A nanobody against a DUF5405 domain-containing protein

A glutamate on one of the target's strands stands out at this site, with a serine, a tyrosine and an arginine from the starting nanobody gathered around it. The target is a DUF5405 domain-containing protein from Enterobacterales.

Target sequence: MIMEISIGDKYVITADQYQYVLQERKTKKEGKDAGGEYLSNIGYFPKLSQLIVRLCHLEVMTSDVQTLQAVEQHIARLSMEIETAFRSEVEVS

Starting nanobody: QVQLVESGGGLVQPGGSLRLSCAASGFSLIRYLPNWYRQVPGQGLEWVTSIYNSGNARYADSVKGRFTVSRDNPKSTVSLQMNSLKPEDTGVYYCMARDIYNPDDEHWGQGTQVTVSS

All structures and outcomes here are predictions from a model, and none has been checked by experiment. Residues are numbered sequentially along each chain, so the glutamate is target E37. Mutations are always in the binder, and each round is compared with the running best, initially the starting nanobody.

1. S50D, in CDR2, makes a much poorer predicted binder and is dropped. Binder S50 rests against target E37, whereas the variant has no reliable pose from which to read contacts. Aspartate would put one negative charge beside another, so repulsion is a likely cause.

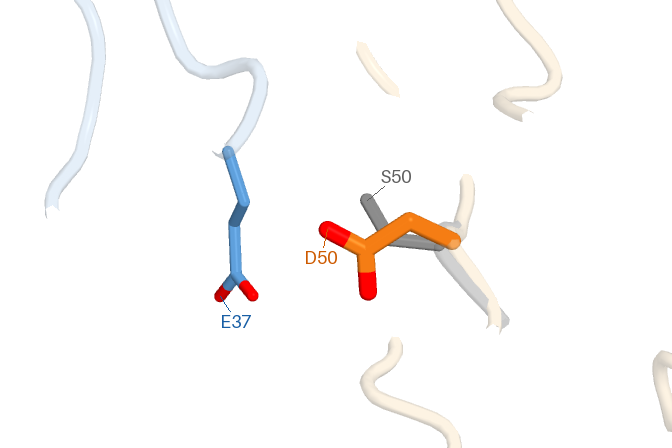
S50D overlaid on the earlier pose near target E37, with the old side chain gray, the new one orange and target residues blue. Dashes in these pictures mark polar contacts in a single prediction; the text follows the consensus of the predictions, so the two can differ.

2. With Y52L+N53I+N56V+R98V, the modelled interaction gets far weaker, and the start is retained. The original CDR2 residues hydrogen-bond to target E37, E4 and S6, while R98 in CDR3 forms a salt bridge with target D33. All the replacement side chains are nonpolar and cannot make such bonds. The model finds no convincing pose, and this round cannot single out a cause.

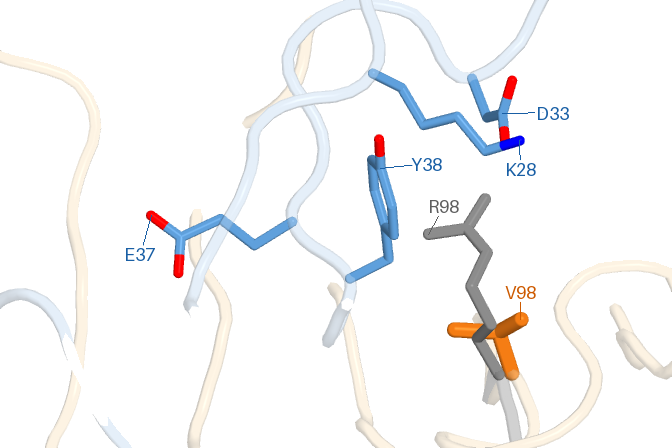
R98V overlaid on the earlier pose, with target K28, D33, E37 and Y38.

3. N56V alone gives a better predicted binder and becomes the running best. The CDR2 asparagine hydrogen-bonds to target S6, but valine only grazes target S6 and R25. That bond appears dispensable, perhaps because water serves an exposed polar group equally well. The contacts do not explain the gain itself.

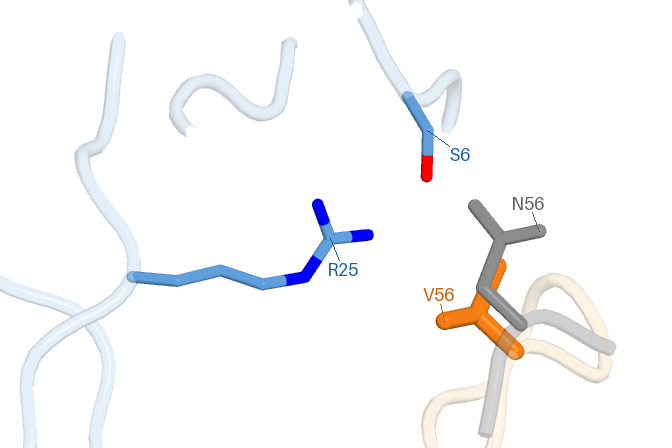
N56V beside target S6 and R25.

4. Y52L strengthens the modelled interaction and is carried forward. Tyrosine lies against target R25 and L39 and hydrogen-bonds to target E37; leucine keeps only the R25 contact. Around it, binder S50 gains a hydrogen bond to target E37, L33 reaches target L39 and R58 meets target R25, while N53 and I100 lose packing on target E4 and I2, respectively. The smaller side chain may let its neighbours settle more favorably.

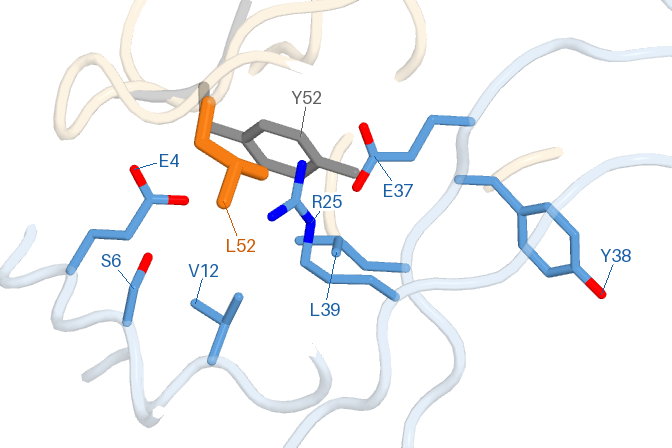
Y52L among target R25, E37 and L39.

5. L33F, in CDR1, is a poorer predicted binder, so leucine stays. Both side chains sit against target E37, Y38 and L39, and the variant even recovers the packing lost in round 4. The ring brings extra bulk without a new partner, but the contacts offer no clear reason for the decline.

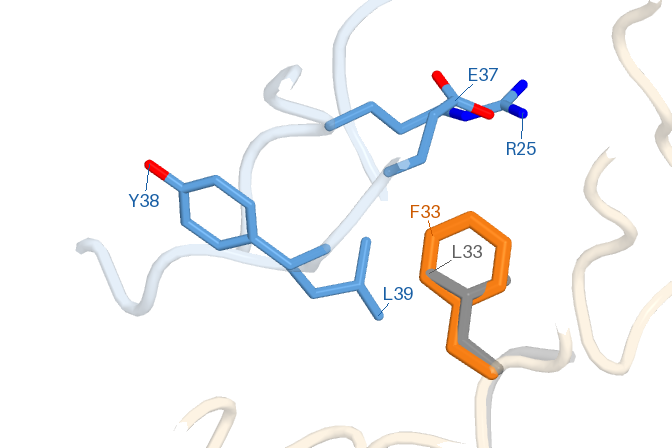
L33F against target E37, Y38 and L39.

6. S50I+R98M+Y101M+E106R weakens the modelled interaction greatly and is set aside. It removes the binder's S50 hydrogen bond to target E37, the R98 salt bridge, and the Y101 ring lying across target T14, V21 and Q23. Reversing the charge of E106, in CDR3 near target D33, might look helpful, but no dependable pose emerges and the effects cannot be separated.

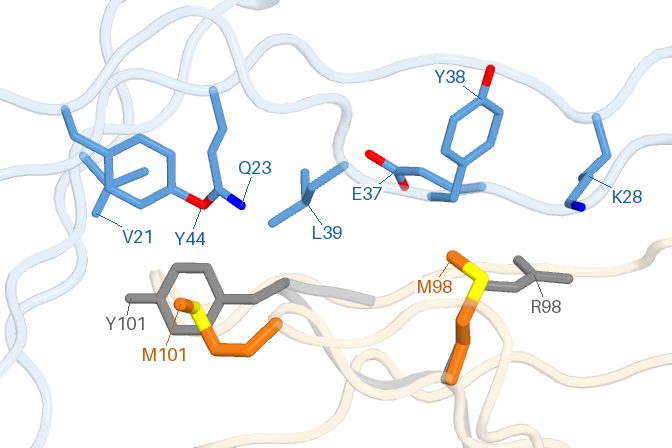
Y101M and R98M overlaid on the earlier pose, with target V21, Q23, K28 and Y38.

7. I30N+P34V+N53V+D99H yields a better predicted binder and takes over as the running best. In CDR1, N30 only brushes target I2, which isoleucine packed against. V53 keeps the backbone hydrogen bond to target E4, and positions 34 and 99 make no lasting target contact before or after.

Elsewhere, binder S54 gains a hydrogen bond to target E4. Binder N35 and Y37 now pack on target G36, though Y37 loses its bond to that residue's backbone and L33 leaves target E37. The gain may come from a shift in how the loops sit, and no single mutation can be credited.

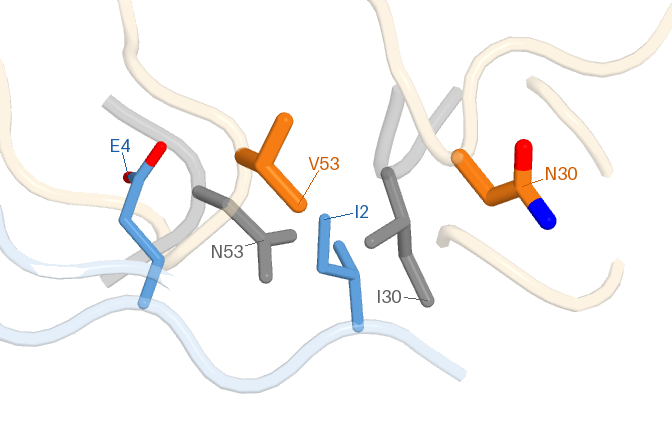
N53V and I30N near target I2 and E4.

8. N30D leaves the modelled interaction about the same, and the running best keeps N30. Either residue makes only glancing contact with target I2, which suggests that this position is peripheral enough to tolerate a charge.

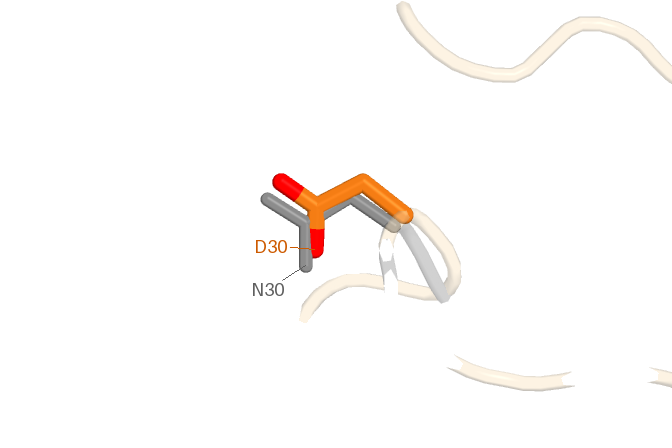
N30D, with no target residue close enough to be drawn.

9. L52Y+R98Q+Y101F+P103W is a far poorer predicted binder and is discarded. It reverses round 4 at a position now touching target E4 and R25, and removes both the charge that pairs with target D33 and the hydroxyl that bonds to target T14. It also puts a large ring where binder P103 meets target Y38. Without a trustworthy pose, crowding and lost polar contacts both remain possible explanations.

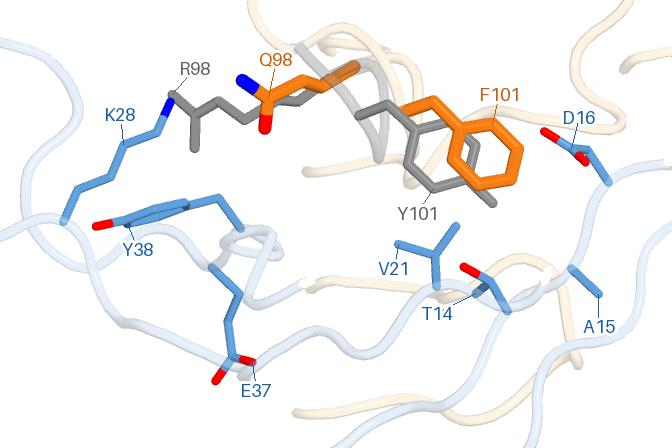
Y101F and R98Q with target T14, V21, K28 and Y38.

10. After R58Q, the modelled interaction is much weaker, so arginine remains. This CDR2 residue began in a salt bridge with target E37. In the running best it hydrogen-bonds to the backbone of target D9 and lies against target R25, despite their like charges. Glutamine is shorter and neutral, and it gives no reliable pose, suggesting that arginine's reach or charge matters here.

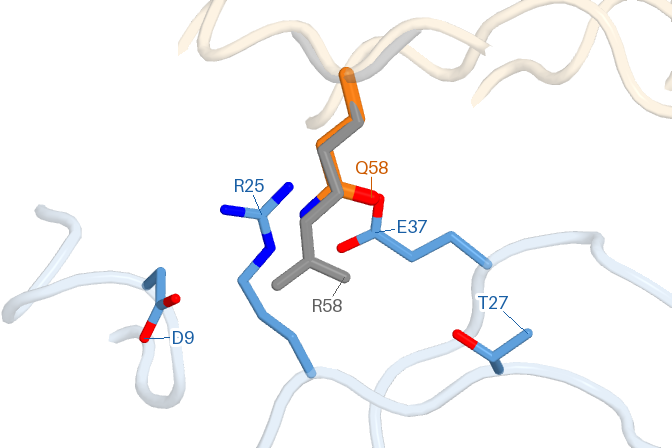
R58Q overlaid on the earlier pose, with target D9, R25, T27 and E37.

11. L52T makes a poorer predicted binder and is not kept. Leucine packs on target E4 and R25, and threonine trades this for a hydrogen bond to E4. Binder L33 and R58 pick up contact with target E37, while L33 loses target Y38. Taken with round 4, this suggests that a medium-sized nonpolar side chain fills the space better than a large ring or a small polar group.

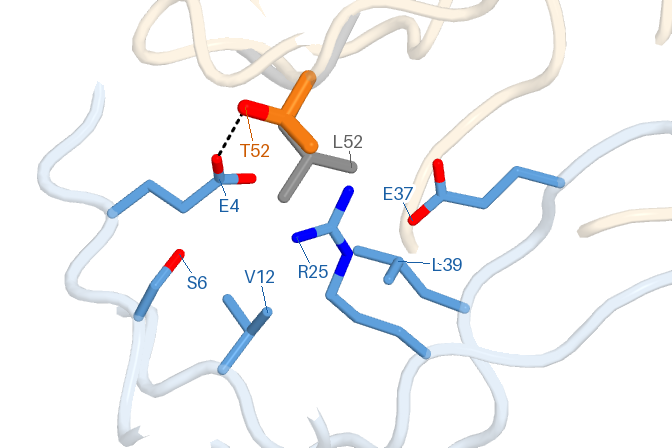
L52T near target E4, R25 and E37.

12. With R58D, the modelled interaction gets far weaker, and the running best stands. One might expect aspartate to pair with target R25, yet the model cannot place the variant with confidence. It is probably too short to replace arginine's bond to the target D9 backbone, and target D9 and E37 may repel it. As with glutamine, losing the long, positive side chain seems costly.

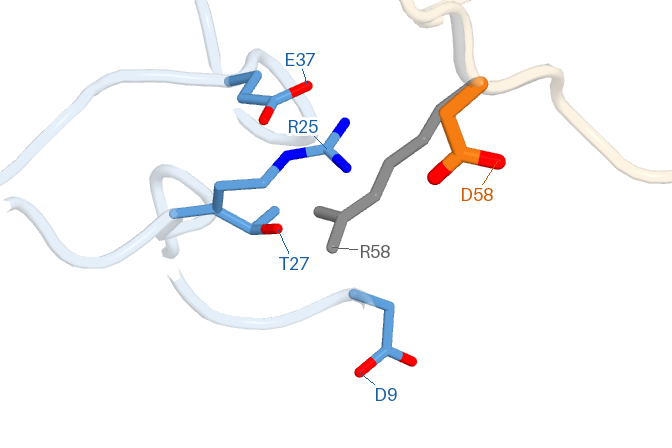
R58D overlaid on the earlier pose, with target D9, R25, T27 and E37.

13. Y101F is about as good a predicted binder as the running best, which keeps its tyrosine. Phenylalanine loses the hydrogen bond to target T14 but still covers target T14, V21 and Q23, keeps the backbone bond to target N41 and adds contact with target I2. The hydroxyl therefore looks optional, and this mutation alone is unlikely to explain round 9.

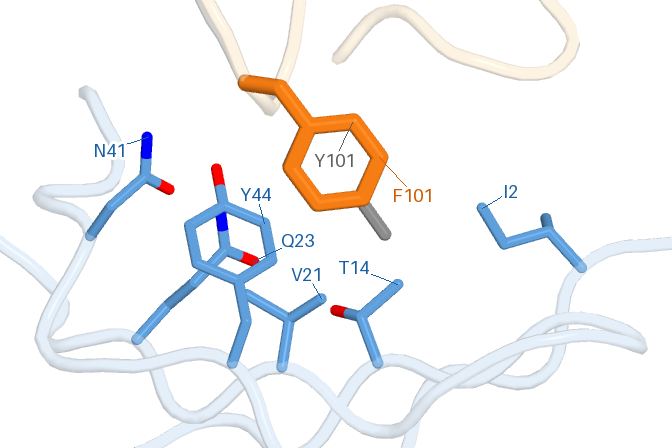
Y101F among target I2, T14, V21, Q23 and N41.

14. L33D+S54T+R58T+Y101P produces a much poorer predicted binder and goes no further. It places a charge by target Y38 and L39, adds a branch to the serine that bonds to target E4, and removes both R58 and the Y101 ring. Proline also lacks a backbone NH to donate. No credible pose results; rounds 10 and 12 suggest that losing R58 could be enough, though the others may contribute.

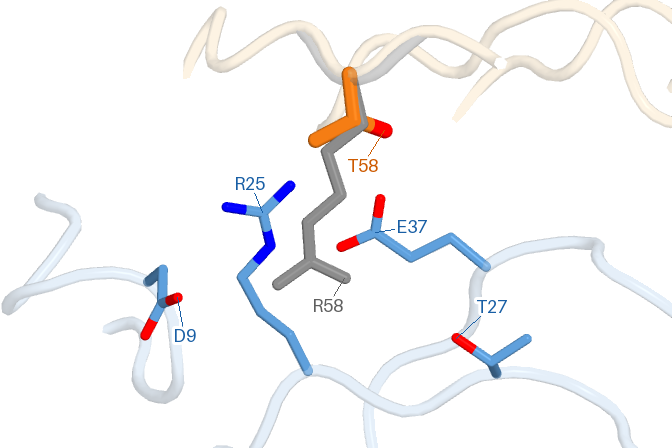
R58T overlaid on the earlier pose, with target D9, R25, T27 and E37.

15. N30I+L33Y+V53I+V56N leaves the modelled interaction essentially level and is not adopted. Binder I30 still only skims target I2. Y33 adds a hydrogen bond to the target L39 backbone, I53 packs on target I2 and E4, and N56 bonds to target S6 and R25.

Meanwhile, binder N35 loses target G36, and R98 loses its packing on target K28 and its bond to the target E37 backbone. Gains and losses may cancel, so new hydrogen bonds need not mean a better design.

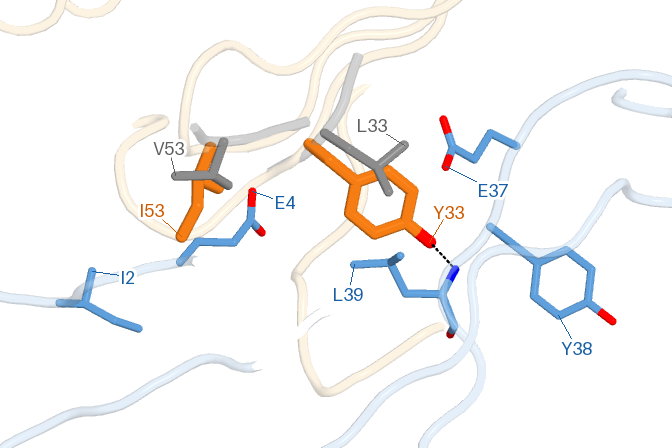
L33Y and V53I with target I2, E4, Y38 and L39.

16. Under L33S+S54K+R98Y+P103A, the modelled interaction weakens sharply, and nothing is carried forward. Binder L33, R98 and P103 all rest on target Y38, and all are replaced at once. Lysine could in principle pair with target E4, but it is much longer than the serine that fits there. With no reliable pose, thinner packing around target Y38 is only one possible cause.

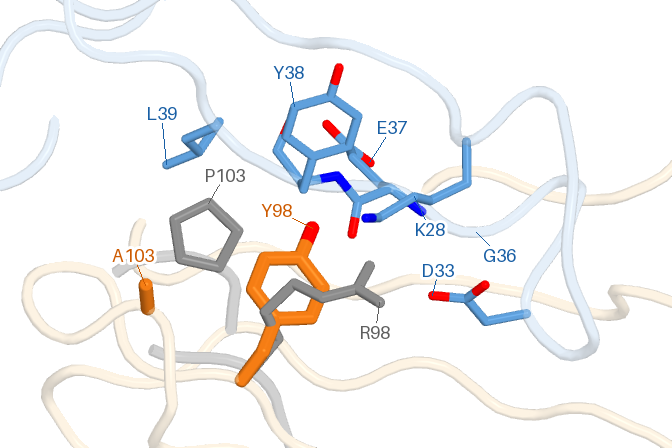
R98Y and P103A overlaid on the earlier pose, with target K28, D33 and Y38.

17. I100Q, in CDR3, is a poorer predicted binder, so isoleucine is retained. The backbone hydrogen bond to target Q23 survives, but the packing on target L39 disappears. A polar amide is probably a poor partner for that nonpolar surface.

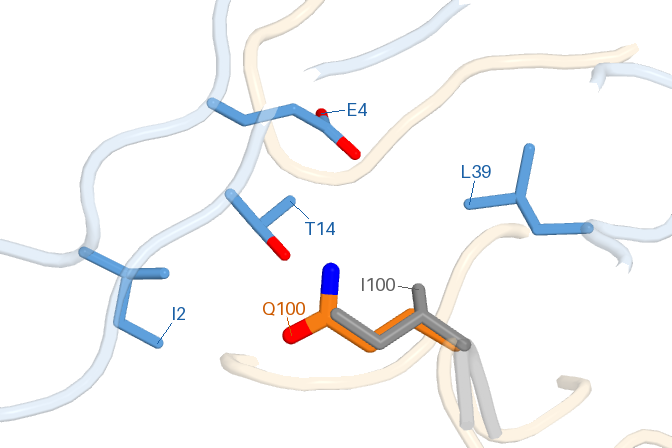
I100Q near target I2, T14 and L39.

18. V53Y makes no real difference to the modelled interaction, and valine stays. Tyrosine adds packing on target I2 and preserves the backbone hydrogen bond to target E4. That bond persists with asparagine, valine, isoleucine and tyrosine, suggesting that this position works mainly through its main chain.

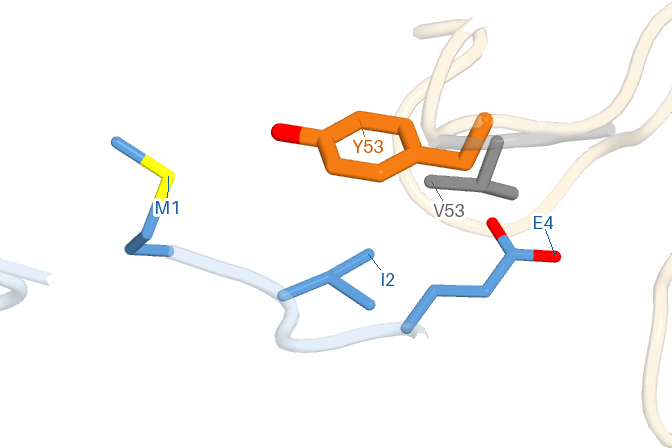
V53Y beside target M1, I2 and E4.

19. L52I+V53H+S54H+R98V gives a far poorer predicted binder and is dropped. It changes the whole CDR2 stretch that meets target E4 and again removes the salt bridge to target D33. The model settles on no dependable pose. Histidine may crowd the place of binder S54, but the loss of R98 is just as plausible a cause.

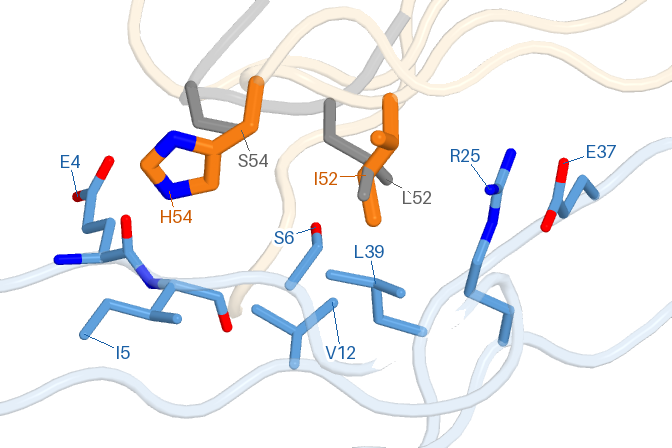
L52I and S54H overlaid on the earlier pose, with target E4, S6 and R25.

The best design overall comes from round 7 and carries I30N+P34V+Y52L+N53V+N56V+D99H. It is a much better predicted binder than the start, although confidence in its modelled interface is only moderate.

Final nanobody: QVQLVESGGGLVQPGGSLRLSCAASGFSLNRYLVNWYRQVPGQGLEWVTSILVSGVARYADSVKGRFTVSRDNPKSTVSLQMNSLKPEDTGVYYCMARHIYNPDDEHWGQGTQVTVSS

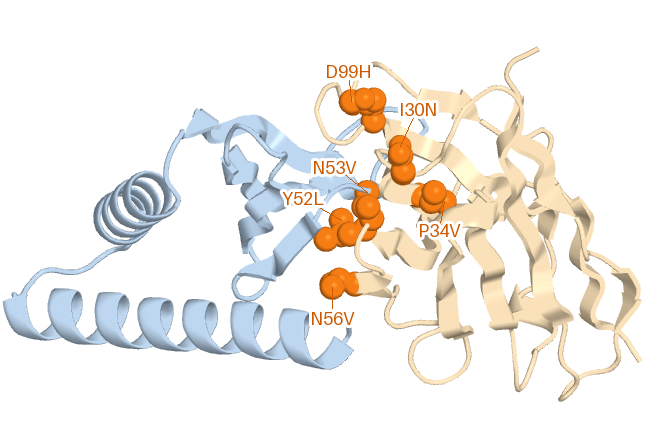
The final complex, with the target pale blue, the binder pale orange and side chains that differ from the start as orange spheres.

Against this target, the predictions favor a CDR2 with serine at 50 to bond to target E37, leucine at 52 against target E4 and R25, and arginine at 58 reaching the target D9 backbone. Valine is favored at 56, while 53 and CDR1 position 30 tolerate some variety. Near target L39, the preferred binder residues are L33 and I100, and an aromatic ring at 101 suits target T14, V21 and Q23.

Binder S54 at target E4 and R98 at target D33 are worth keeping, although neither is ever changed alone. Framework Y37, L45, W47 and W108 cover the target's K32 to G36 stretch and remain untested. The predictions argue against aspartate at 50, shorter neutral or acidic residues at 58, phenylalanine at 33, and trading nonpolar packing for a polar side chain at 52 or 100.